The target is a Ricin B lectin domain-containing protein from Bacteroidales, and its sequence, possibly one domain of the full protein, is: MDKSKVNFSKPMLIQSVAFKDVFLRMDGKGISTTCGAGAGKVNCQRSMAPTGAFKVQKQTDGTFTIESSKYPGVFLRMDGNGIHAFAGSGSGRVNCQFGASAWERFKLHEQSDGSYTIESAAFPNVFLRMDGNNPSRKEEDFGTVNCQYGAGAYEKFYLQNMPEIQNVKDMFNKITK
The binder is a 63-residue minibinder, and its starting sequence is: MEVYWDKKTEEARVKTENGGEIVVELTYEQVEKIARELAEENDLELIIERYSDGSALFILRKK

Predicted complex (target, then binder):
């Protein structure tokens, strides 16, 4: 059986398992210095676009950083402070940081179905959560990304590489119906 | 099929059935090459509409 081969050396999309065709989005515009509370905005979108392209990079200690491909030096940040129990709508805060420190490091856990959960290295058992149930029709603010204690359906993601130019023709041909 | 090329961002955009888009960073020349190849391979007519800001719409339709 062919399993999707993910190349960590190339940018990738982070897609919700629970919400078809919903992808992690990072708006890191203007972020060029460290901010104590973080900055920017992290949400989701239905588009395969550069704002959803990430460099997922394994560190020597086995954790990963998740850097925006569109905004070099801007990393996914998770503030899981005070999170010790399940919350129905999630909790905490997910935003951006210039540079990677403790709150920008993650443990990736591959699941048996090929998806991943993304756990904060700084806040054990706190996972990235994506809720694509948003009545908003704006692609730049389609749904909520926050944290969850423990990993359920909203905390599972498929990792897949961004389309290469050689494959763009095939993607467009598929749409021509 | 319609491919919109945005001169300011140098991105090609194609709408998907779910209401989103596929957005790929491409030059005008790269989009034109792909569109001409698709038109030839699928026996389609290629129409290119240019806008005053230098952006373009590539339309592939049955002859």

Ricin B lectin domains are best known as sugar-binding folds. The site considered here has two parts. One is the target's C-terminal helical segment, from I165 to T176, where the greasy side chains of I165, V168, M171, F172 and I175 sit among the lysines K169 and K174. The other is made of loops and a strand, with F23, M48, A49 and P50 offering nonpolar surface and D21, R46, K70 and E139 adding charge. No laboratory binding measurements support what follows: the structures and the verdicts on binding are all computed. The starting design has no confident pose against this site, so its contacts can't be described.

The first step makes one change, E21->D, on strand 3 of the binder. It is predicted to impair binding, and the starting design remains the running best. Both side chains are acidic, and aspartate is simply the shorter. Neither version has a confident pose, so no contact is available to explain the difference.

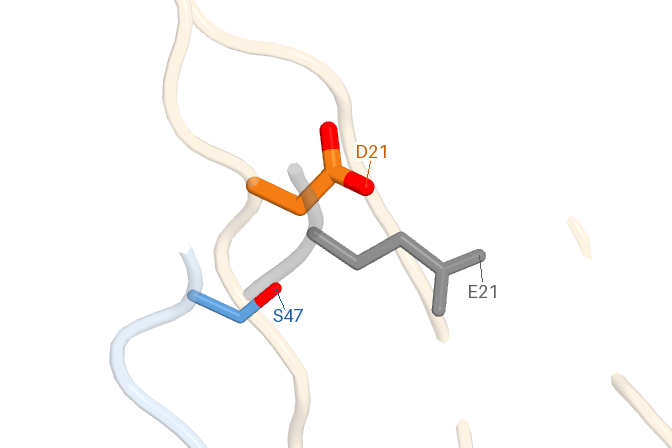
Close-up of E21->D near the target's S47, with the old side chain in gray, the new one in orange and the target residue in blue. Dashes in these pictures mark polar contacts in a single prediction; only those that persist from model to model count as bonds in the text.

The next step makes three changes on the same strand: G20->L, E21->L and V24->F. Together they are expected to give a stronger binder, which becomes the running best. A confident pose now appears. L20 lies against the target's D21, F23 and M48; L21 touches S47, and its backbone hydrogen-bonds with the backbone of M48; F24 reaches P163, E164, I165 and V168 on the helical side. The likely reason is added nonpolar surface facing a largely nonpolar site, though the three changes can't be credited separately.

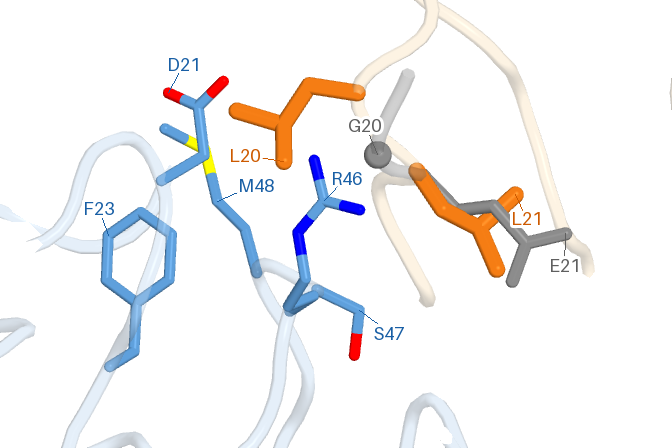
Close-up of G20->L and E21->L, with the old binder laid onto the new pose, near the target's D21, F23, R46, S47 and M48.

T16->D, on strand 2, and V23->I, on strand 3, come next. The pair is predicted to improve binding and is carried forward. D16 keeps the contact that T16 made with the target's M171. I23 likewise keeps V23's place against A49 and P50, along with the backbone hydrogen bond to M48. Elsewhere, L21 gains a contact with E139 while E17 loses one with I175. Isoleucine's extra carbon may fill the space beside A49 and P50 a little better, but nothing here separates its effect from that of D16.

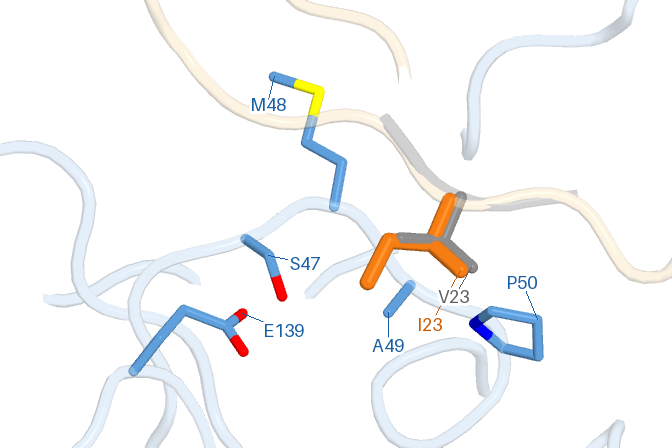
Close-up of V23->I near the target's S47, M48, A49, P50 and E139.

Another step changes three positions at once: M1->I on strand 1, N42->W on helix 1 and L44->W in the loop after it. It is expected to be a weaker binder, so the running best stands. N42 had touched the target's F172 and hydrogen-bonded to N173 and T176; W42 covers all three residues but keeps only the hydrogen bond to N173. L44 had rested on F172, whereas W44 meets T176 instead. I1 holds on to F172 and adds I175. More contact doesn't bring a better prediction here, perhaps because two bulky tryptophans are hard to fit side by side.

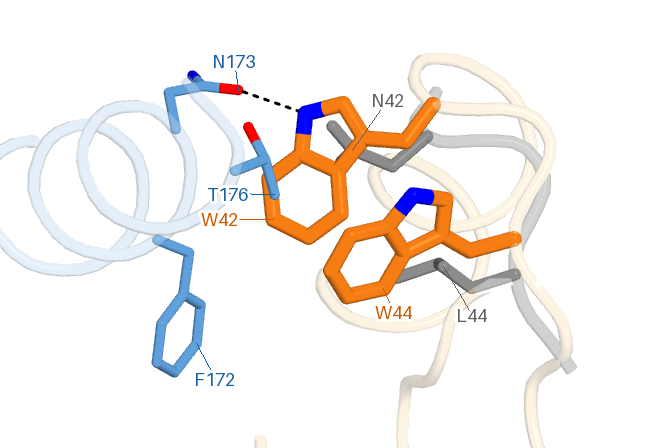
Close-up of N42->W and L44->W near the target's F172, N173 and T176.

L20->W is tried alone, and it is predicted to impair binding by a large margin. The running best keeps L20. That leucine had sat against D21, F23 and M48 of the target, and with tryptophan the confident pose disappears altogether. Both side chains are largely nonpolar, so size is the likelier problem: this part of the site seems to accept a leucine but not a much larger ring system.

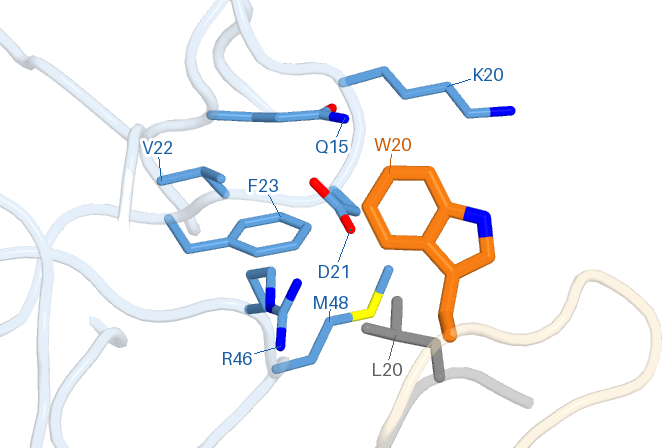
Close-up of L20->W near the target's Q15, K20, D21, V22, F23, R46 and M48.

On helix 1, L38->F is expected to make a weaker binder, and it is set aside. L38 touches the target's K169 and F172. F38 stays on F172, leaves K169, and spreads to N173 and T176. Other residues shift too: M1 gains I175, V3 gains F172 and V14 gains M171, while F24 loses E164 and I165 and N42 loses F172. The larger ring probably disturbs neighbors that were already well placed, so its new contacts come at a cost.

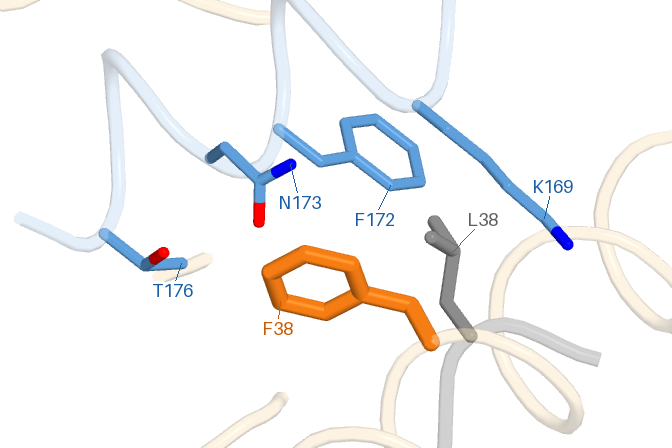
Close-up of L38->F near the target's K169, F172, N173 and T176.

M1->I now appears by itself, on strand 1. It is predicted to bind about as well as the running best, which therefore keeps M1. Methionine and isoleucine both rest on the target's F172, and the one difference noted elsewhere is that N42 loses its contact with that residue. The two side chains are both nonpolar and of similar bulk, which may be why the swap matters so little.

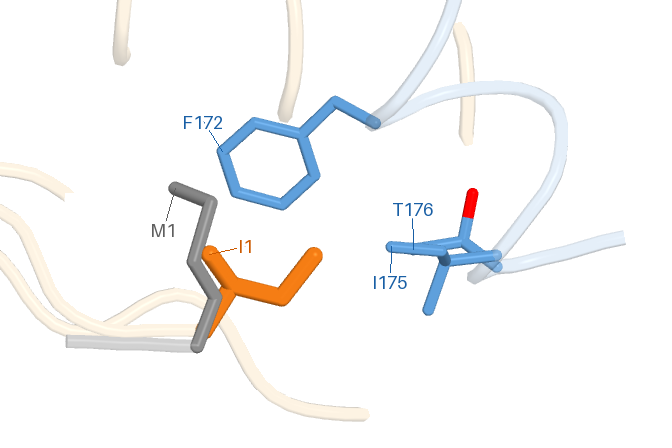
Close-up of M1->I near the target's F172, I175 and T176.

V14->F, on strand 2, is predicted to improve binding by a large margin and becomes part of the running best. V14 had only a marginal contact with the target's V168. F14 reaches M171, F172 and I175, a cluster of nonpolar side chains on the C-terminal helical segment. Strand 1 gains as well, since M1 now touches I175 and T176 and pairs with I175 through a backbone hydrogen bond. Some contacts are given up: D16 with M171, I22 with P163 and F24 with I165. A large aromatic side chain probably suits this greasy patch because it covers much more of it than valine can.

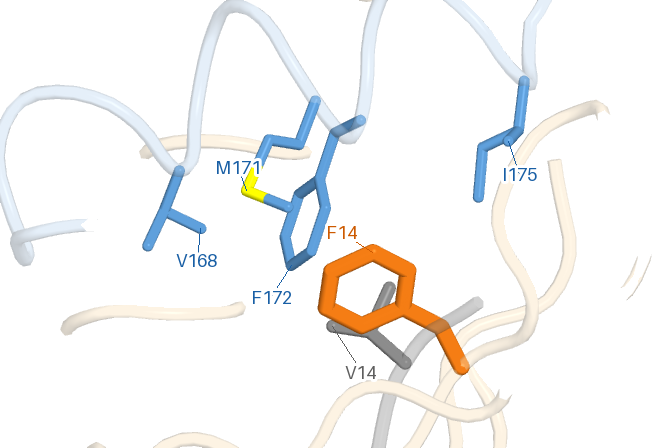
Close-up of V14->F near the target's V168, M171, F172 and I175.

Two changes on strand 2 follow, E11->F and F14->L. The pair is expected to be a weaker binder, and the running best is unchanged. E11 had hovered near the target's P50 and K70, and F11 settles firmly on both. L14, however, gives up M171, F172 and I175 and touches only V168, and M1 loses its contacts with I175 and T176, including the backbone hydrogen bond. E17 gains a salt bridge with K174 and a contact with I175, while D16 regains M171. The smaller side chain at position 14 likely costs more than the rest gives back, although the two changes aren't tested apart.

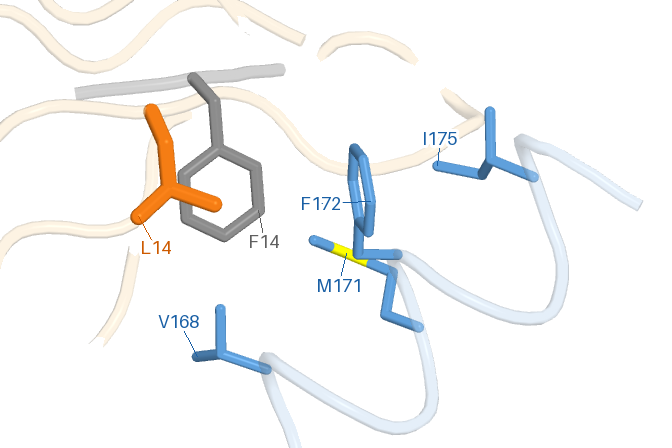
Close-up of F14->L near the target's V168, M171, F172 and I175.

E17->M changes a loop residue, and it is predicted to impair binding. E17 stays in the running best. Both side chains lie against the target's K174, so the contact list looks the same before and after. What differs is charge: glutamate is negative and can complement a lysine, while methionine is neutral. That loss is a plausible reason for the weaker prediction.

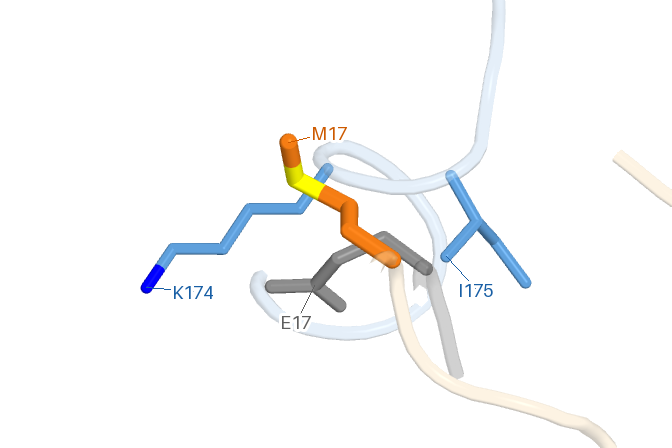
Close-up of E17->M near the target's K174 and I175.

A35->F, on helix 1, is expected to make a much weaker binder, and the running best stays put. A35 has no steady contact with the target, whereas F35 does touch F172. Even so, M1 loses its backbone hydrogen bond with I175, E17 comes away from K174 and L26 from V168. A likely reading is that the ring is too big for a position that held only a methyl group, and that its one new contact can't make up for the disturbance around it.

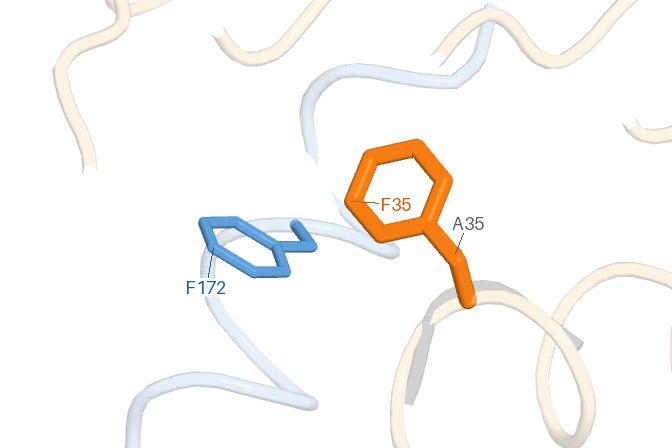
Close-up of A35->F near the target's F172.

Three changes arrive together: I23->D and F24->Y on strand 3, and L60->F on strand 5. They are predicted to impair binding by a large margin, and none is kept. D23 retains the backbone hydrogen bond with the target's M48 and the contact with A49 but no longer touches P50. Y24 still covers P163, E164 and V168, adds M162 and I165, and hydrogen-bonds through its side chain to the backbone of P163 and E164, though it leaves M171. F60 trades T176 for F172. V3 also loses F172, and M1 loses its backbone hydrogen bond. A charged aspartate against nonpolar A49 is the clearest suspect, but the blame can't be assigned with certainty.

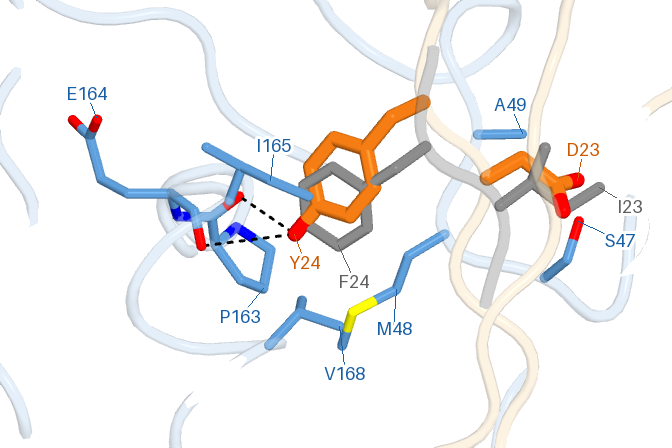
Close-up of F24->Y and I23->D near the target's S47, M48, A49, P163, E164, I165 and V168.

E25->P, also on strand 3, is predicted to improve binding and joins the running best. E25 had touched the target's P50 and formed a salt bridge with K70. P25 keeps the contact with P50 but, having no charge, can't form the salt bridge. Nearby, F24 picks up I165 and lets go of M171, as does I22. The contacts don't explain the gain; they suggest only that the salt bridge with K70 isn't essential in this setting.

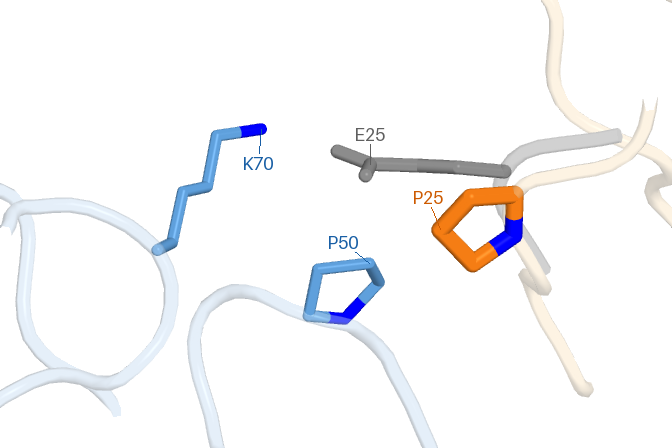
Close-up of E25->P near the target's P50 and K70.

I22->W on strand 3, L44->H in the loop and L60->M on strand 5 are changed together. The result is expected to be a much weaker binder, and the running best is left as it was. All three new side chains make firmer contacts than the old ones: W22 with M48, P163 and M171, and H44 and M60 each with T176. In exchange, both L26 and I34 lose V168. The bulk of tryptophan may push the binder away from that part of the helix, but the step doesn't isolate it.

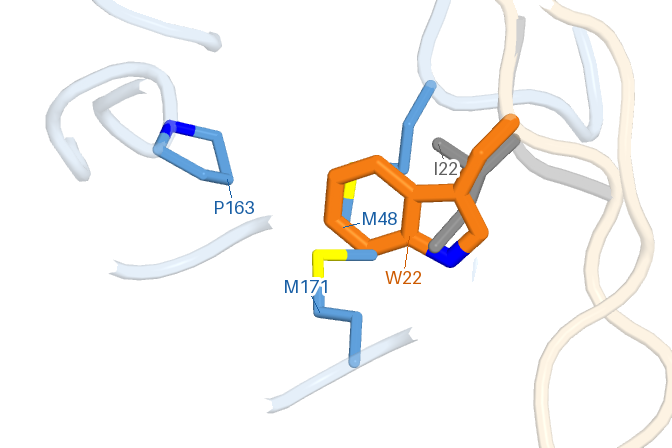
Close-up of I22->W near the target's M48, P163 and M171.

V3->T on strand 1 and E11->K on strand 2 are predicted to impair binding by a large margin, so neither is retained. T3 still touches the target's F172, but it is more polar than valine against an aromatic ring. K11 places a positive charge close to K70, where E11 had been a loose but oppositely charged neighbor. L26 also loses V168. Repulsion between the two lysines probably contributes, with the share owed to threonine unknown.

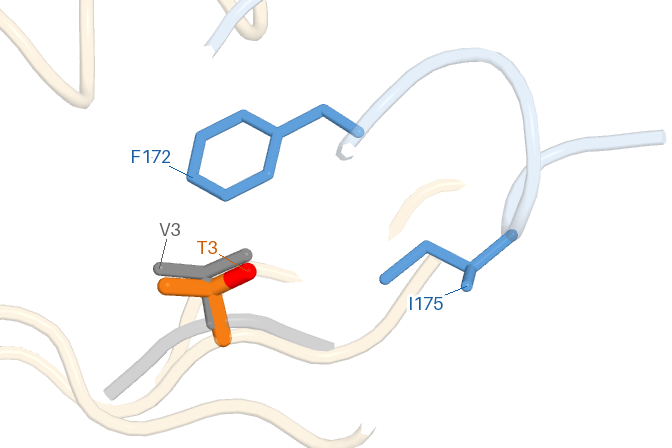
Close-up of V3->T near the target's F172 and I175.

L26->H, in the loop after strand 3, is paired with E41->R on helix 1. This step too is expected to give a much weaker binder, and the running best holds. L26 had rested on the target's I165 and V168, while H26 keeps only I165. E41 had a salt bridge with K169, and R41 finds no steady partner. M1 loses its backbone hydrogen bond, and F24 loses E164 and I165, while E11 gains a salt bridge with K70. Swapping a greasy side chain for a more polar one, and a negative charge for a positive one beside a lysine, are both plausible causes.

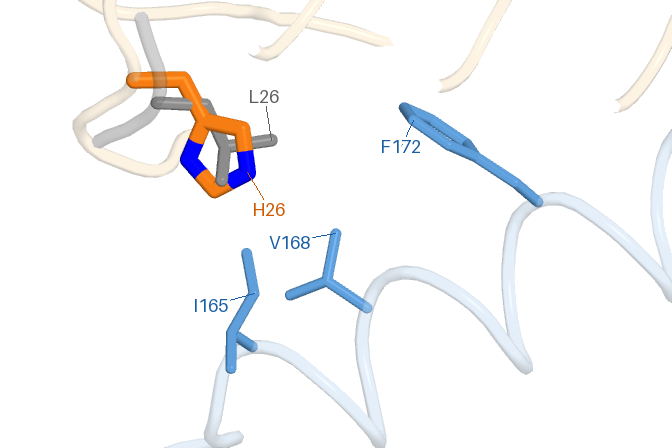
Close-up of L26->H near the target's I165, V168 and F172.

The overall best is therefore the design that took in E25->P. It is predicted to bind far better than the start, with a confident interface, and it carries G20->L, E21->L, V24->F, T16->D, V23->I, V14->F and E25->P: MEVYWDKKTEEARFKDENGLLIIFPLTYEQVEKIARELAEENDLELIIERYSDGSALFILRKK

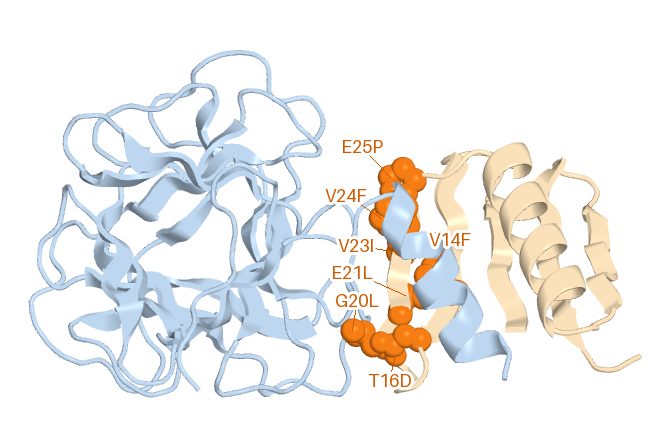
The whole final complex, with the target in pale blue, the binder in pale orange and the side chains that differ from the start shown as orange spheres.

Taken together, the predictions favor a binder that lays a nonpolar strand across the target's loops and a nonpolar face against its C-terminal helical segment. On strand 3, positions 20, 21 and 23 want medium-sized aliphatic side chains: leucine at 20 beside F23 and M48, leucine at 21 beside S47 and E139, and isoleucine at 23 against A49 and P50. Tryptophan at 20 is clearly disfavored, and aspartate at 23 looks poor, though it was tried only in company. Position 24 suits phenylalanine, which reaches P163, I165 and V168, and proline at 25 is favored beside P50.

Position 14 is the clearest case for an aromatic, since phenylalanine there covers M171, F172 and I175; leucine did worse, but alongside another change. M1, V3, L26, I34 and L38 complete the greasy contact with the helical segment. Isoleucine serves about as well as methionine at position 1, phenylalanine at 38 is disfavored, and position 35 should stay small.

Charge matters at the edges. Acidic residues at 37 and 41 pair with K169, and glutamate at 17 is preferred to methionine beside K174. A lysine at 11, near K70, is best avoided, with the caution that it was tested alongside another change. The broader lesson is that an added contact is no guarantee of a better prediction: several larger side chains touched more of the target and still fared worse, often as neighboring contacts were lost.